# Fitting an antibody to a charged, helical face of an OmdA domain protein

How does an antibody grip a surface crowded with both kinds of charge? The target, an OmdA domain containing protein from Actinomycetes, presents mostly helices, where arginines and acidic residues mingle with leucines, valines and alanines. A side chain that complements one neighbor can easily repel the next, and burying any charge costs it water.

Target sequence: MLSGVEVLVADRAGWRGWLAQHHATEPAAWVILTKKGGTVTALSYEDAVLEALCFGWIDGQGRGRDAETTFIRFTPRGPKSKWSMSNVRRVALLEDEGLMTDAGRAVIEAAQADGRWDAAIAAD

Starting antibody Fv: VH: QVQLVQSGAEVKKPGSSVKVSCKASGGSFKRQPTSWVRQAPGQGLEWMGWIAPYLGITNYAQKFQGRVIITADESSNTAYMELNSLKSEDTAVYYCAKRRSDYDYYNLKSINRPLDIWGQGTMVTVSS VL: DIVLTQTPLSLPVSLGDQASISCRSSQSVLGILGINSLHWYLQKPGQSPKLLIYKASERYSGVPDRFSGSGSGTDFTLKISRVEAEDLGVYFCSQTNKGARTTFGAGTKLELK

Predicted structure:
Amino acid sequence: MLSGVEVLVADRAGWRGWLAQHHATEPAAWVILTKKGGTVTALSYEDAVLEALCFGWIDGQGRGRDAETTFIRFTPRGPKSKWSMSNVRRVALLEDEGLMTDAGRAVIEAAQADGRWDAAIAAD
Amino acid sequence: QVQLVQSGAEVKKPGSSVKVSCKASGGSFKRQPTSWVRQAPGQGLEWMGWIAPYLGITNYAQKFQGRVIITADESSNTAYMELNSLKSEDTAVYYCAKRRSDYDYYNLKSINRPLDIWGQGTMVTVSS
Amino acid sequence: DIVLTQTPLSLPVSLGDQASISCRSSQSVLGILGINSLHWYLQKPGQSPKLLIYKASERYSGVPDRFSGSGSGTDFTLKISRVEAEDLGVYFCSQTNKGARTTFGAGTKLELK
Repeated sequence: MLSGVEVLVADRAGWRGWLAQHHATEPAAWVILTKKGGTVTALSYEDAVLEALCFGWIDGQGRGRDAETTFIRFTPRGPKSKWSMSNVRRVALLEDEGLMTDAGRAVIEAAQADGRWDAAIAAD
Repeated sequence: QVQLVQSGAEVKKPGSSVKVSCKASGGSFKRQPTSWVRQAPGQGLEWMGWIAPYLGITNYAQKFQGRVIITADESSNTAYMELNSLKSEDTAVYYCAKRRSDYDYYNLKSINRPLDIWGQGTMVTVSS
Repeated sequence: DIVLTQTPLSLPVSLGDQASISCRSSQSVLGILGINSLHWYLQKPGQSPKLLIYKASERYSGVPDRFSGSGSGTDFTLKISRVEAEDLGVYFCSQTNKGARTTFGAGTKLELK
């Protein structure tokens, strides 16, 4: 029903590699993650969210896949996408580690220009 | 206390390569990039690039793109800088440097910290 | 990359003088969090650079009060209120911005007249 290619990568580096090649052209990705205790992938939900932030993407709807795995849908951030203080802190961490890309910075700059960024900081 | 200890001085011929090591003790090696900076005799500091060993991602200054290879060995907390096709103008002291890894996820003061931990430097002399 | 221009390149002083060193950047050094990522180092002969001031105005641990930094955006200044013999050496400004990429000014040699 919702669009998006299925993505299975071995780890965080694999997911970052997919985003680097596809973030500007693909409209969505259904990322396969391992349920607690599983071994299908070493990509954690938190690491998936961190790399998505680096490229201006955001997590969305989850969906069951099988007994050991689940899907999480990732898409580019839209112009109305809200920011949270936790994501502001994640961005600060990512910049500090040198991982943020220009694609991620562009969506942050848009949120700064229209007040969504400051609203996230003020709500904290 | 974090310390960076570099390999010893090297004398090289033009056209050869040099690989300088930088071993870190204390702190988290994995999360903070290790930078390489050189200084030719009587001249200023020149940033060469860094590695984020956690993901194996590197970032090189344009001047060194294609000649420098920065790598890391997480098991030994050691970063390496290899410079190929050496010329006499590559004669310099080569430093590794890092930020302290004592940031607090909820304290934005830990952000944008400068390179505050430096190795002792490695003299590389390129002469014919 | 951001170019940092230091002036003067050589600054002769007498002990006890006030000294002032300028660093001008080709682009703003403000990051997305509104922090000036502009730093000052002192390098003495035969030594690694030592951090003095970070984020334009913050003194690093153990740095005497006679050192102060100021400025924002593109124009920055390091001041020494009373130069002591231990302050002699070369001062570099530095910035670290997008992708943790770093650049340095050419340096200012603080030396006795």

The prefixes H: and L: mark the antibody's heavy and light chains, numbered sequentially along each chain, and target residues have no prefix. Each trial mutates the parent, meaning the best design so far. All structures and outcomes here are model predictions, untested by experiment.

## Trial 1: H:p.Tyr106Arg

Placing H:p.Tyr106Arg in CDR-H3 is predicted to impair binding. The tyrosine rests against Arg89, whereas the arginine finds no lasting partner. Plausibly, a ring can lie along Arg89 while another positive charge is repelled. A new hydrogen bond from H:Tyr105 to Arg90 and added contacts from L:Ile32 do not compensate, and the parent stays.

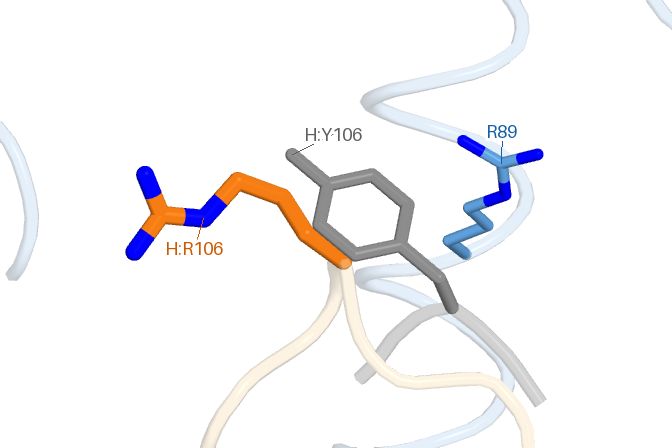
H:p.Tyr106Arg beside Arg89, with the old side chain in gray, the new one in orange and the target in blue. Here and below, any dashes link polar atoms that lie close in one sampled model; the discussion ignores those that don't recur across predictions.

## Trial 2: L:p.Ile32His

With L:p.Ile32His in CDR-L1, computed binding goes down. Histidine keeps the isoleucine's contact with Glu95 and its backbone hydrogen bond to Gln112, but loses Ile108, suggesting that a polar ring suits this spot less well than a branched hydrocarbon. H:Arg99 also loses its hydrogen bond to the Asp96 backbone. The isoleucine is retained.

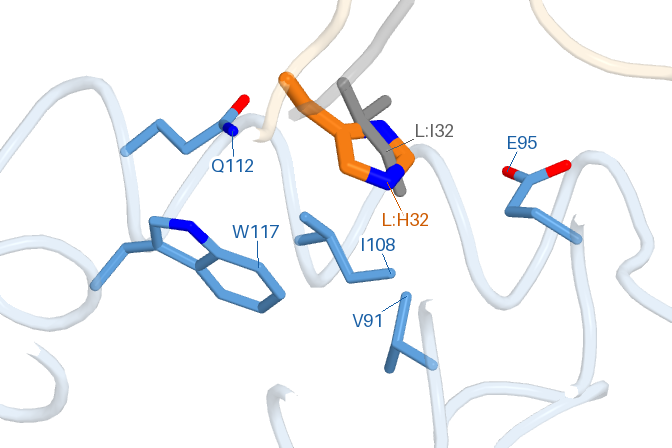
L:p.Ile32His with Val91, Glu95, Ile108, Gln112 and Trp117.

## Trial 3: H:p.Tyr105Ser and H:p.Tyr106Phe

Together, H:p.Tyr105Ser and H:p.Tyr106Phe leave predicted binding about the same. Serine gives up the contacts that H:Tyr105 makes with Arg89 and Leu93. Phenylalanine stays against Arg89 and adds a backbone hydrogen bond to it, while L:Ile32 gains contacts with Val91 and Trp117. Losses and gains may cancel, and neither mutation is kept.

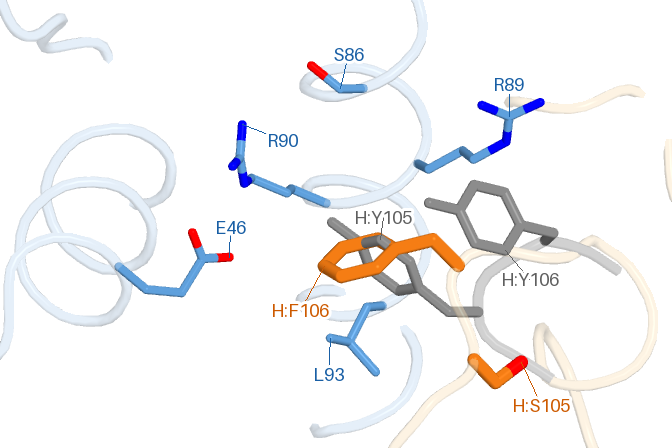
H:p.Tyr105Ser and H:p.Tyr106Phe near Ser86, Arg89, Arg90 and Leu93.

## Trial 4: L:p.Leu33Met

The CDR-L1 mutation L:p.Leu33Met makes no clear difference to computed binding. Leucine touches Ala92, while the longer methionine reaches Val88, one helical turn away. This looks like an even trade of nonpolar partners, so the parent stands.

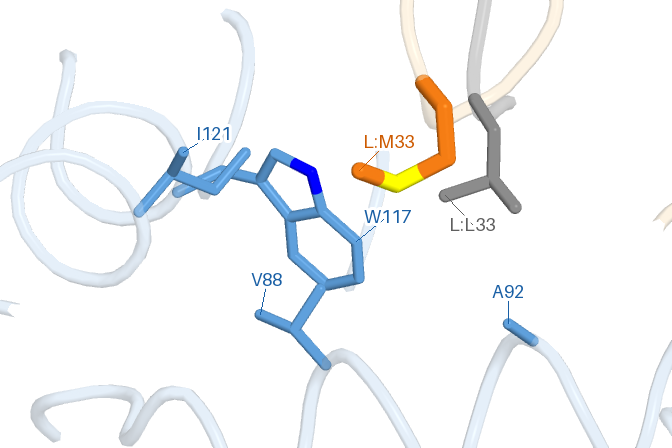
L:p.Leu33Met with Val88, Ala92, Trp117 and Ile121.

## Trial 5: H:p.Ile111Lys and L:p.Lys98Arg

A design carrying H:p.Ile111Lys and L:p.Lys98Arg is far less likely to bind, by the model. In the parent, H:Ile111 of CDR-H3 sits against Ala92 and Asp96, and L:Lys98 of CDR-L3 lies along Arg105. The variant cannot be placed reliably on the target, so its contacts are unknown. Burying a lysine in place of isoleucine could be costly, but this trial cannot separate the mutations. Both are dropped.

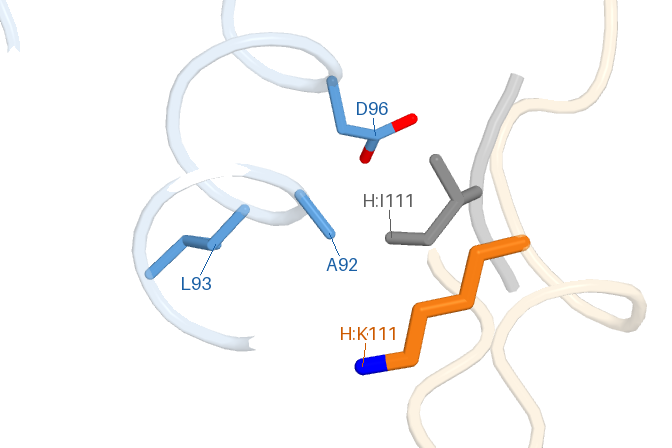
H:p.Ile111Lys near Ala92, Leu93 and Asp96, with the variant laid onto the parent's pose.

## Trial 6: H:p.Tyr105Ile and H:p.Lys109Glu

Pairing H:p.Tyr105Ile with H:p.Lys109Glu in CDR-H3 is predicted to improve binding. Isoleucine keeps the tyrosine's partners, Arg89 and Leu93, and adds Ser86 and Arg90. Nearby, H:Tyr103 gains a hydrogen bond to Glu46, and H:Ile111 reaches Arg89 and Leu93. A compact side chain may let the loop settle closer to the helix.

Neither residue at H:109 holds a target contact, although the charge reversal could help at a distance from the arginines. The pair shares the credit and enters the new parent.

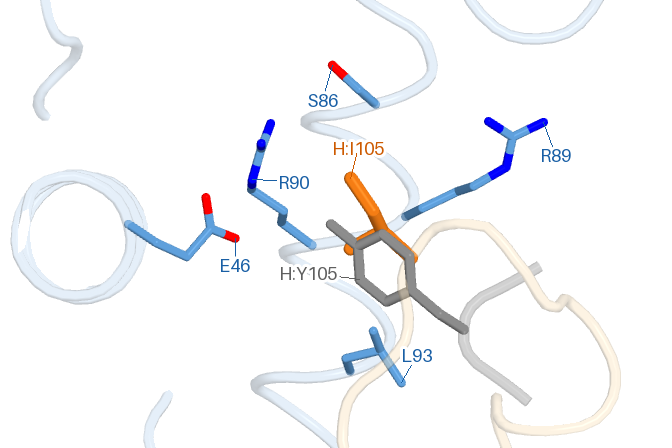
H:p.Tyr105Ile with Glu46, Ser86, Arg89, Arg90 and Leu93.

## Trial 7: H:p.Arg31Ser and H:p.Ile111Ala

Computed binding goes down sharply with H:p.Arg31Ser and H:p.Ile111Ala. In CDR-H1, serine removes a positive charge close to Arg12 but only grazes Glu97, which the arginine lies against. Alanine merely brushes Ala92 and Asp96, where isoleucine covers Arg89, Ala92 and Leu93.

Hydrogen bonds from H:Tyr103 to Glu46 and from H:Asn112 to Asp96 also disappear. Shrinking both side chains probably leaves the interface underfilled, though the share of each is unknown. The parent is unchanged.

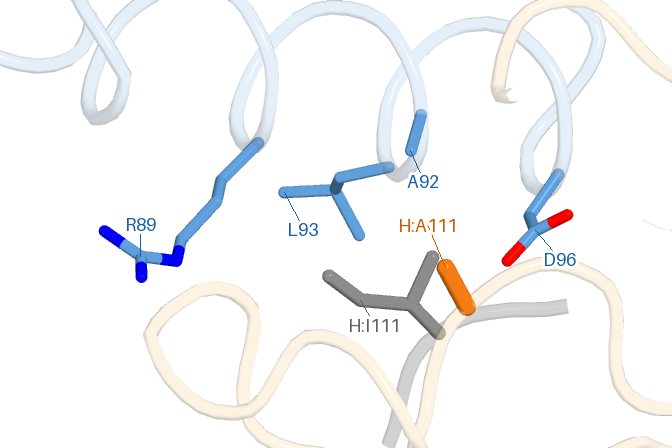
H:p.Ile111Ala facing Arg89, Ala92, Leu93 and Asp96.

## Trial 8: H:p.Ile105Leu and L:p.Gly99Arg

The combination of H:p.Ile105Leu and L:p.Gly99Arg is predicted to diminish binding greatly. The parent's H:Ile105 nestles among Ser86, Arg89, Arg90 and Leu93, and L:Gly99 in CDR-L3 makes a backbone hydrogen bond to Glu95. The variant yields no trustworthy arrangement to compare. Leucine mainly alters branching, while arginine adds bulk and charge, making it the likelier but unproven cause. Neither goes forward.

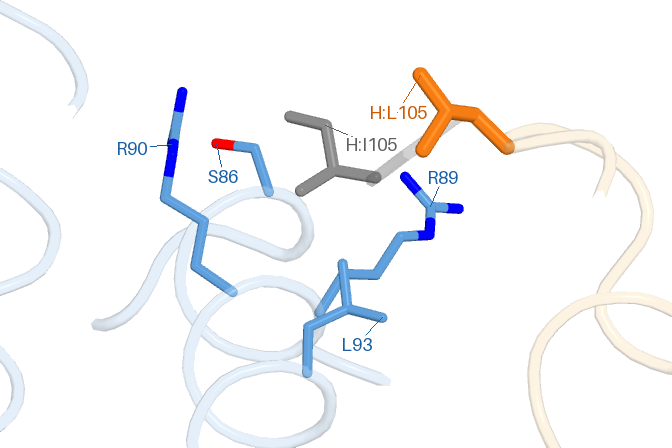
H:p.Ile105Leu near Ser86, Arg89, Arg90 and Leu93, with the variant superposed on the parent's pose.

## Trial 9: H:p.Pro33Lys

With H:p.Pro33Lys in CDR-H1, the antibody is more likely to bind, by the model. Proline simply touches Glu97, while lysine keeps that contact and adds a salt bridge. The charge pairing, or perhaps a backbone freed from proline's ring, appears to outweigh lost contacts at H:Tyr54, H:Ile105 and H:Ile111 and the approach of L:Lys98 to the like-charged Arg105. This design becomes the parent.

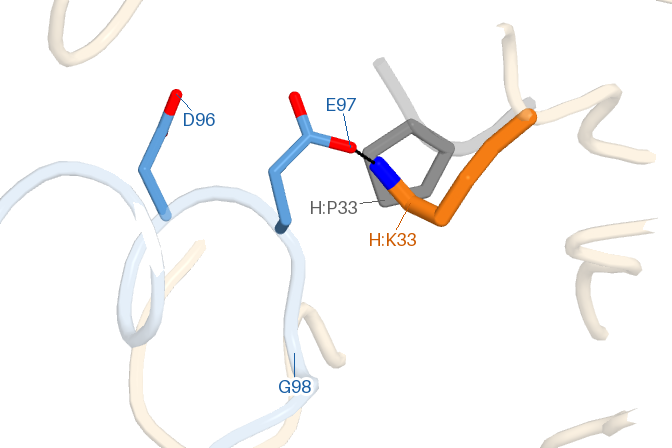
H:p.Pro33Lys beside Asp96, Glu97 and Gly98.

## Trial 10: L:p.Lys98Arg

On its own, L:p.Lys98Arg leaves computed binding essentially level. Lysine contacts Arg105 despite their shared charge, whereas arginine only skims Arg105 and Glu95. The parent stays. This tolerance points toward H:p.Ile111Lys as the trouble in trial 5, although the parent has changed since then.

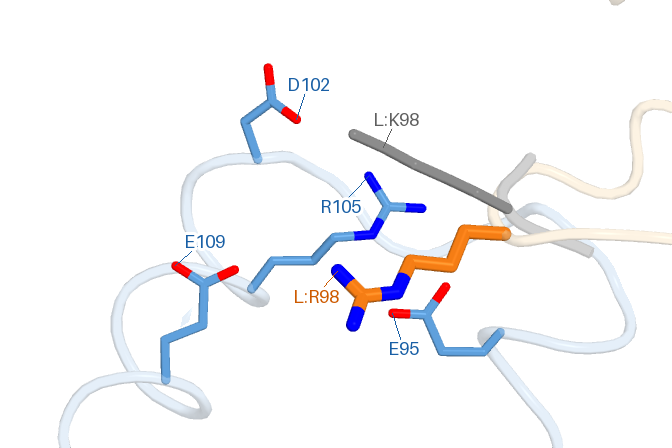
L:p.Lys98Arg with Glu95, Asp102, Arg105 and Glu109.

## Trial 11: H:p.Asn112Gly and L:p.Tyr60Phe

Introducing H:p.Asn112Gly and L:p.Tyr60Phe is predicted to boost binding. The hydrogen bond from H:112 in CDR-H3 to Asp96 uses the antibody's backbone, so it survives the loss of the side chain. H:Ile105 regains Leu93, and H:Ile111 picks up Leu93 and Asp96, perhaps because glycine lets the loop fit more closely. L:60, in CDR-L2, has no persistent target contact before or after. Both mutations are carried forward, with their separate effects unresolved.

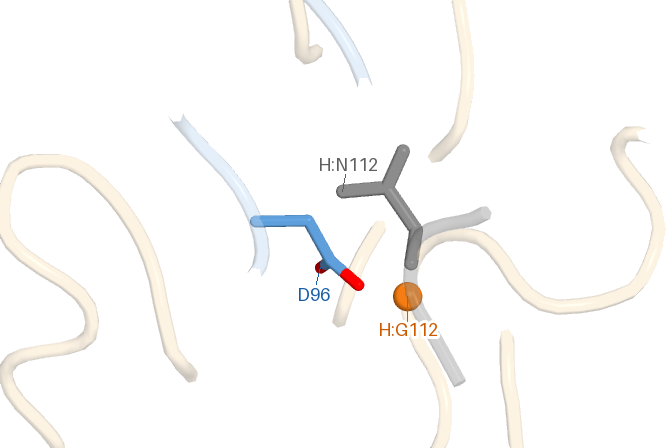
H:p.Asn112Gly next to Asp96.

## Trial 12: H:p.Arg99Asp

Computed binding goes down when H:p.Arg99Asp reverses a charge in CDR-H3. Arginine forms a salt bridge with Asp96 and a hydrogen bond to its backbone, and aspartate keeps neither. H:Lys33 also shifts toward the Asp96 backbone, losing its salt bridge and hydrogen bond with Glu97. An acid facing these acidic residues is probably repelled, and the arginine stays.

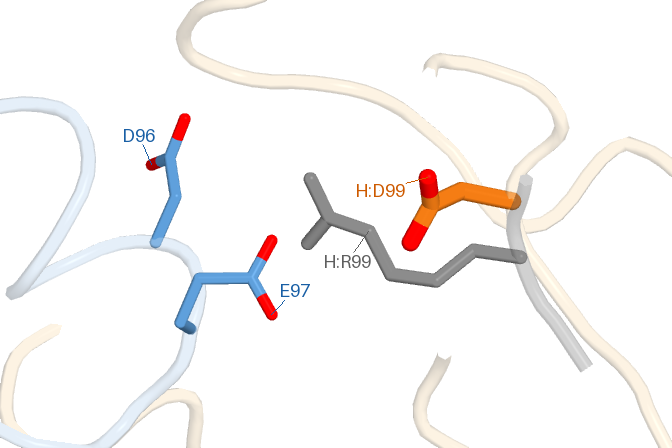
H:p.Arg99Asp opposite Asp96 and Glu97.

## Trial 13: H:p.Lys33Ile and H:p.Ala52Tyr

The pair H:p.Lys33Ile and H:p.Ala52Tyr is predicted to improve binding. Isoleucine surrenders the lysine's salt bridge but still lies against Glu97 and hydrogen bonds to it through the antibody's backbone. In CDR-H2, where alanine has no regular partner, tyrosine donates or accepts a hydrogen bond with Arg12 and covers Glu97 and Leu99.

H:Tyr54 and H:Ile57 regain Arg12 and Arg16, respectively, while H:Arg99 stays against Asp96 without their salt bridge. Filling unused space may be worth more than the lost charge pairs, though neither mutation is tested alone. Both join the parent.

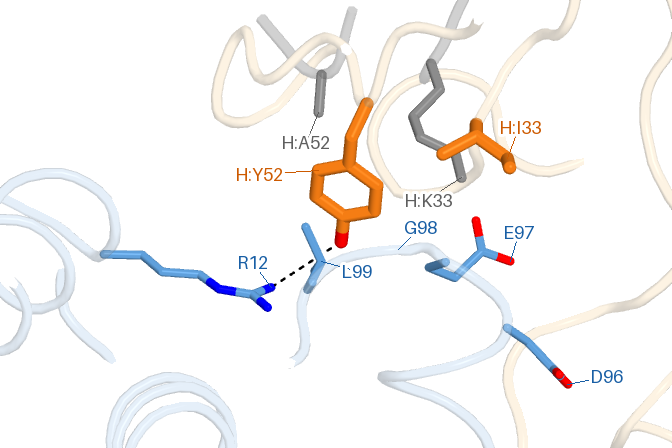
H:p.Lys33Ile and H:p.Ala52Tyr with Arg12, Asp96, Glu97, Gly98 and Leu99.

## Trial 14: L:p.Gly99Lys

The mutation L:p.Gly99Lys makes the antibody much less likely to bind, by the model. Glycine lightly touches Glu95, Gly98 and Arg105, but lysine holds no contact, and the antibody shifts on the target. H:Ile33 loses its hydrogen bond to Glu97, and H:Tyr52 lets go of Arg12 and Glu97. Together with trial 8, this suggests that long, positive side chains do not fit here. The glycine is retained.

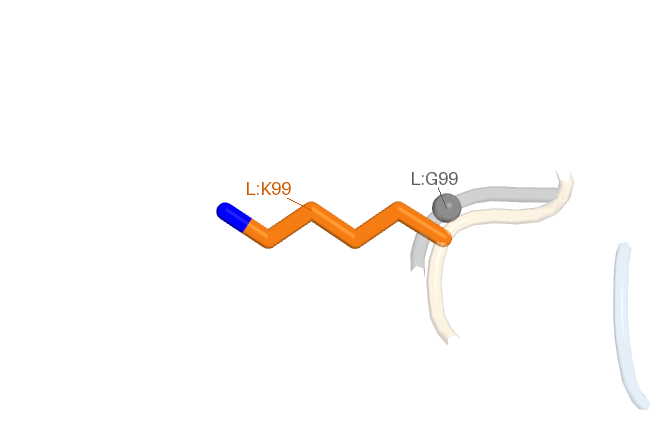
L:p.Gly99Lys, with the parent laid onto the new pose and no target residue close enough to be drawn.

## What this target wants from a binder

The best design comes from trial 13, with a confidently modelled interface and far better predicted binding than the start. It carries H:p.Pro33Ile, H:p.Ala52Tyr, H:p.Tyr105Ile, H:p.Lys109Glu, H:p.Asn112Gly and L:p.Tyr60Phe.

Final antibody Fv: VH: QVQLVQSGAEVKKPGSSVKVSCKASGGSFKRQITSWVRQAPGQGLEWMGWIYPYLGITNYAQKFQGRVIITADESSNTAYMELNSLKSEDTAVYYCAKRRSDYDIYNLESIGRPLDIWGQGTMVTVSS VL: DIVLTQTPLSLPVSLGDQASISCRSSQSVLGILGINSLHWYLQKPGQSPKLLIYKASERFSGVPDRFSGSGSGTDFTLKISRVEAEDLGVYFCSQTNKGARTTFGAGTKLELK

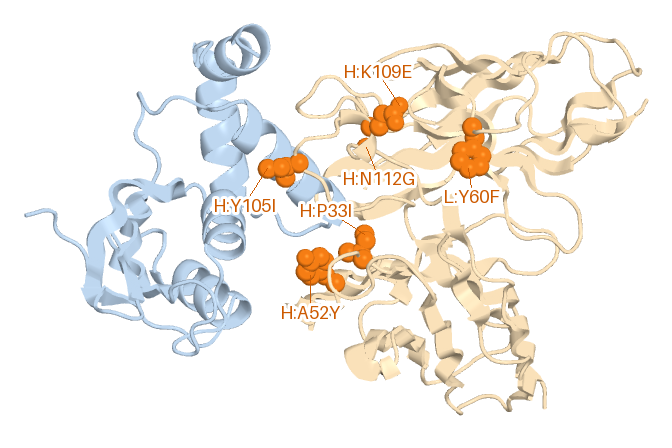
The whole final complex, with the target in pale blue, the antibody in pale orange and side chains that differ from the start as orange spheres.

The predictions favor nonpolar coverage of the helix running from Val88 to Leu93. Isoleucines at H:105 and H:111, along with H:Tyr103, gather around Leu93. L:Ile32 meets Val91, Ala92 and Trp117, and either leucine or methionine serves at L:33.

At the acidic end of that helix, they favor a positive H:Arg99, which finally touches Asp96 and forms a salt bridge with Glu97, plus backbone hydrogen bonds from H:Gly112 and H:Ile33. Alongside, tyrosine at H:52 spans Arg12, Glu97 and Leu99, next to further CDR-H2 contacts with Arg12, Ala13, Arg16 and Gly98.

The model disfavors an acid at H:99, arginine at H:106, histidine at L:32 and a long, positive replacement for L:Gly99. On evidence from paired mutations only, making H:Ile111 small or charged also looks risky.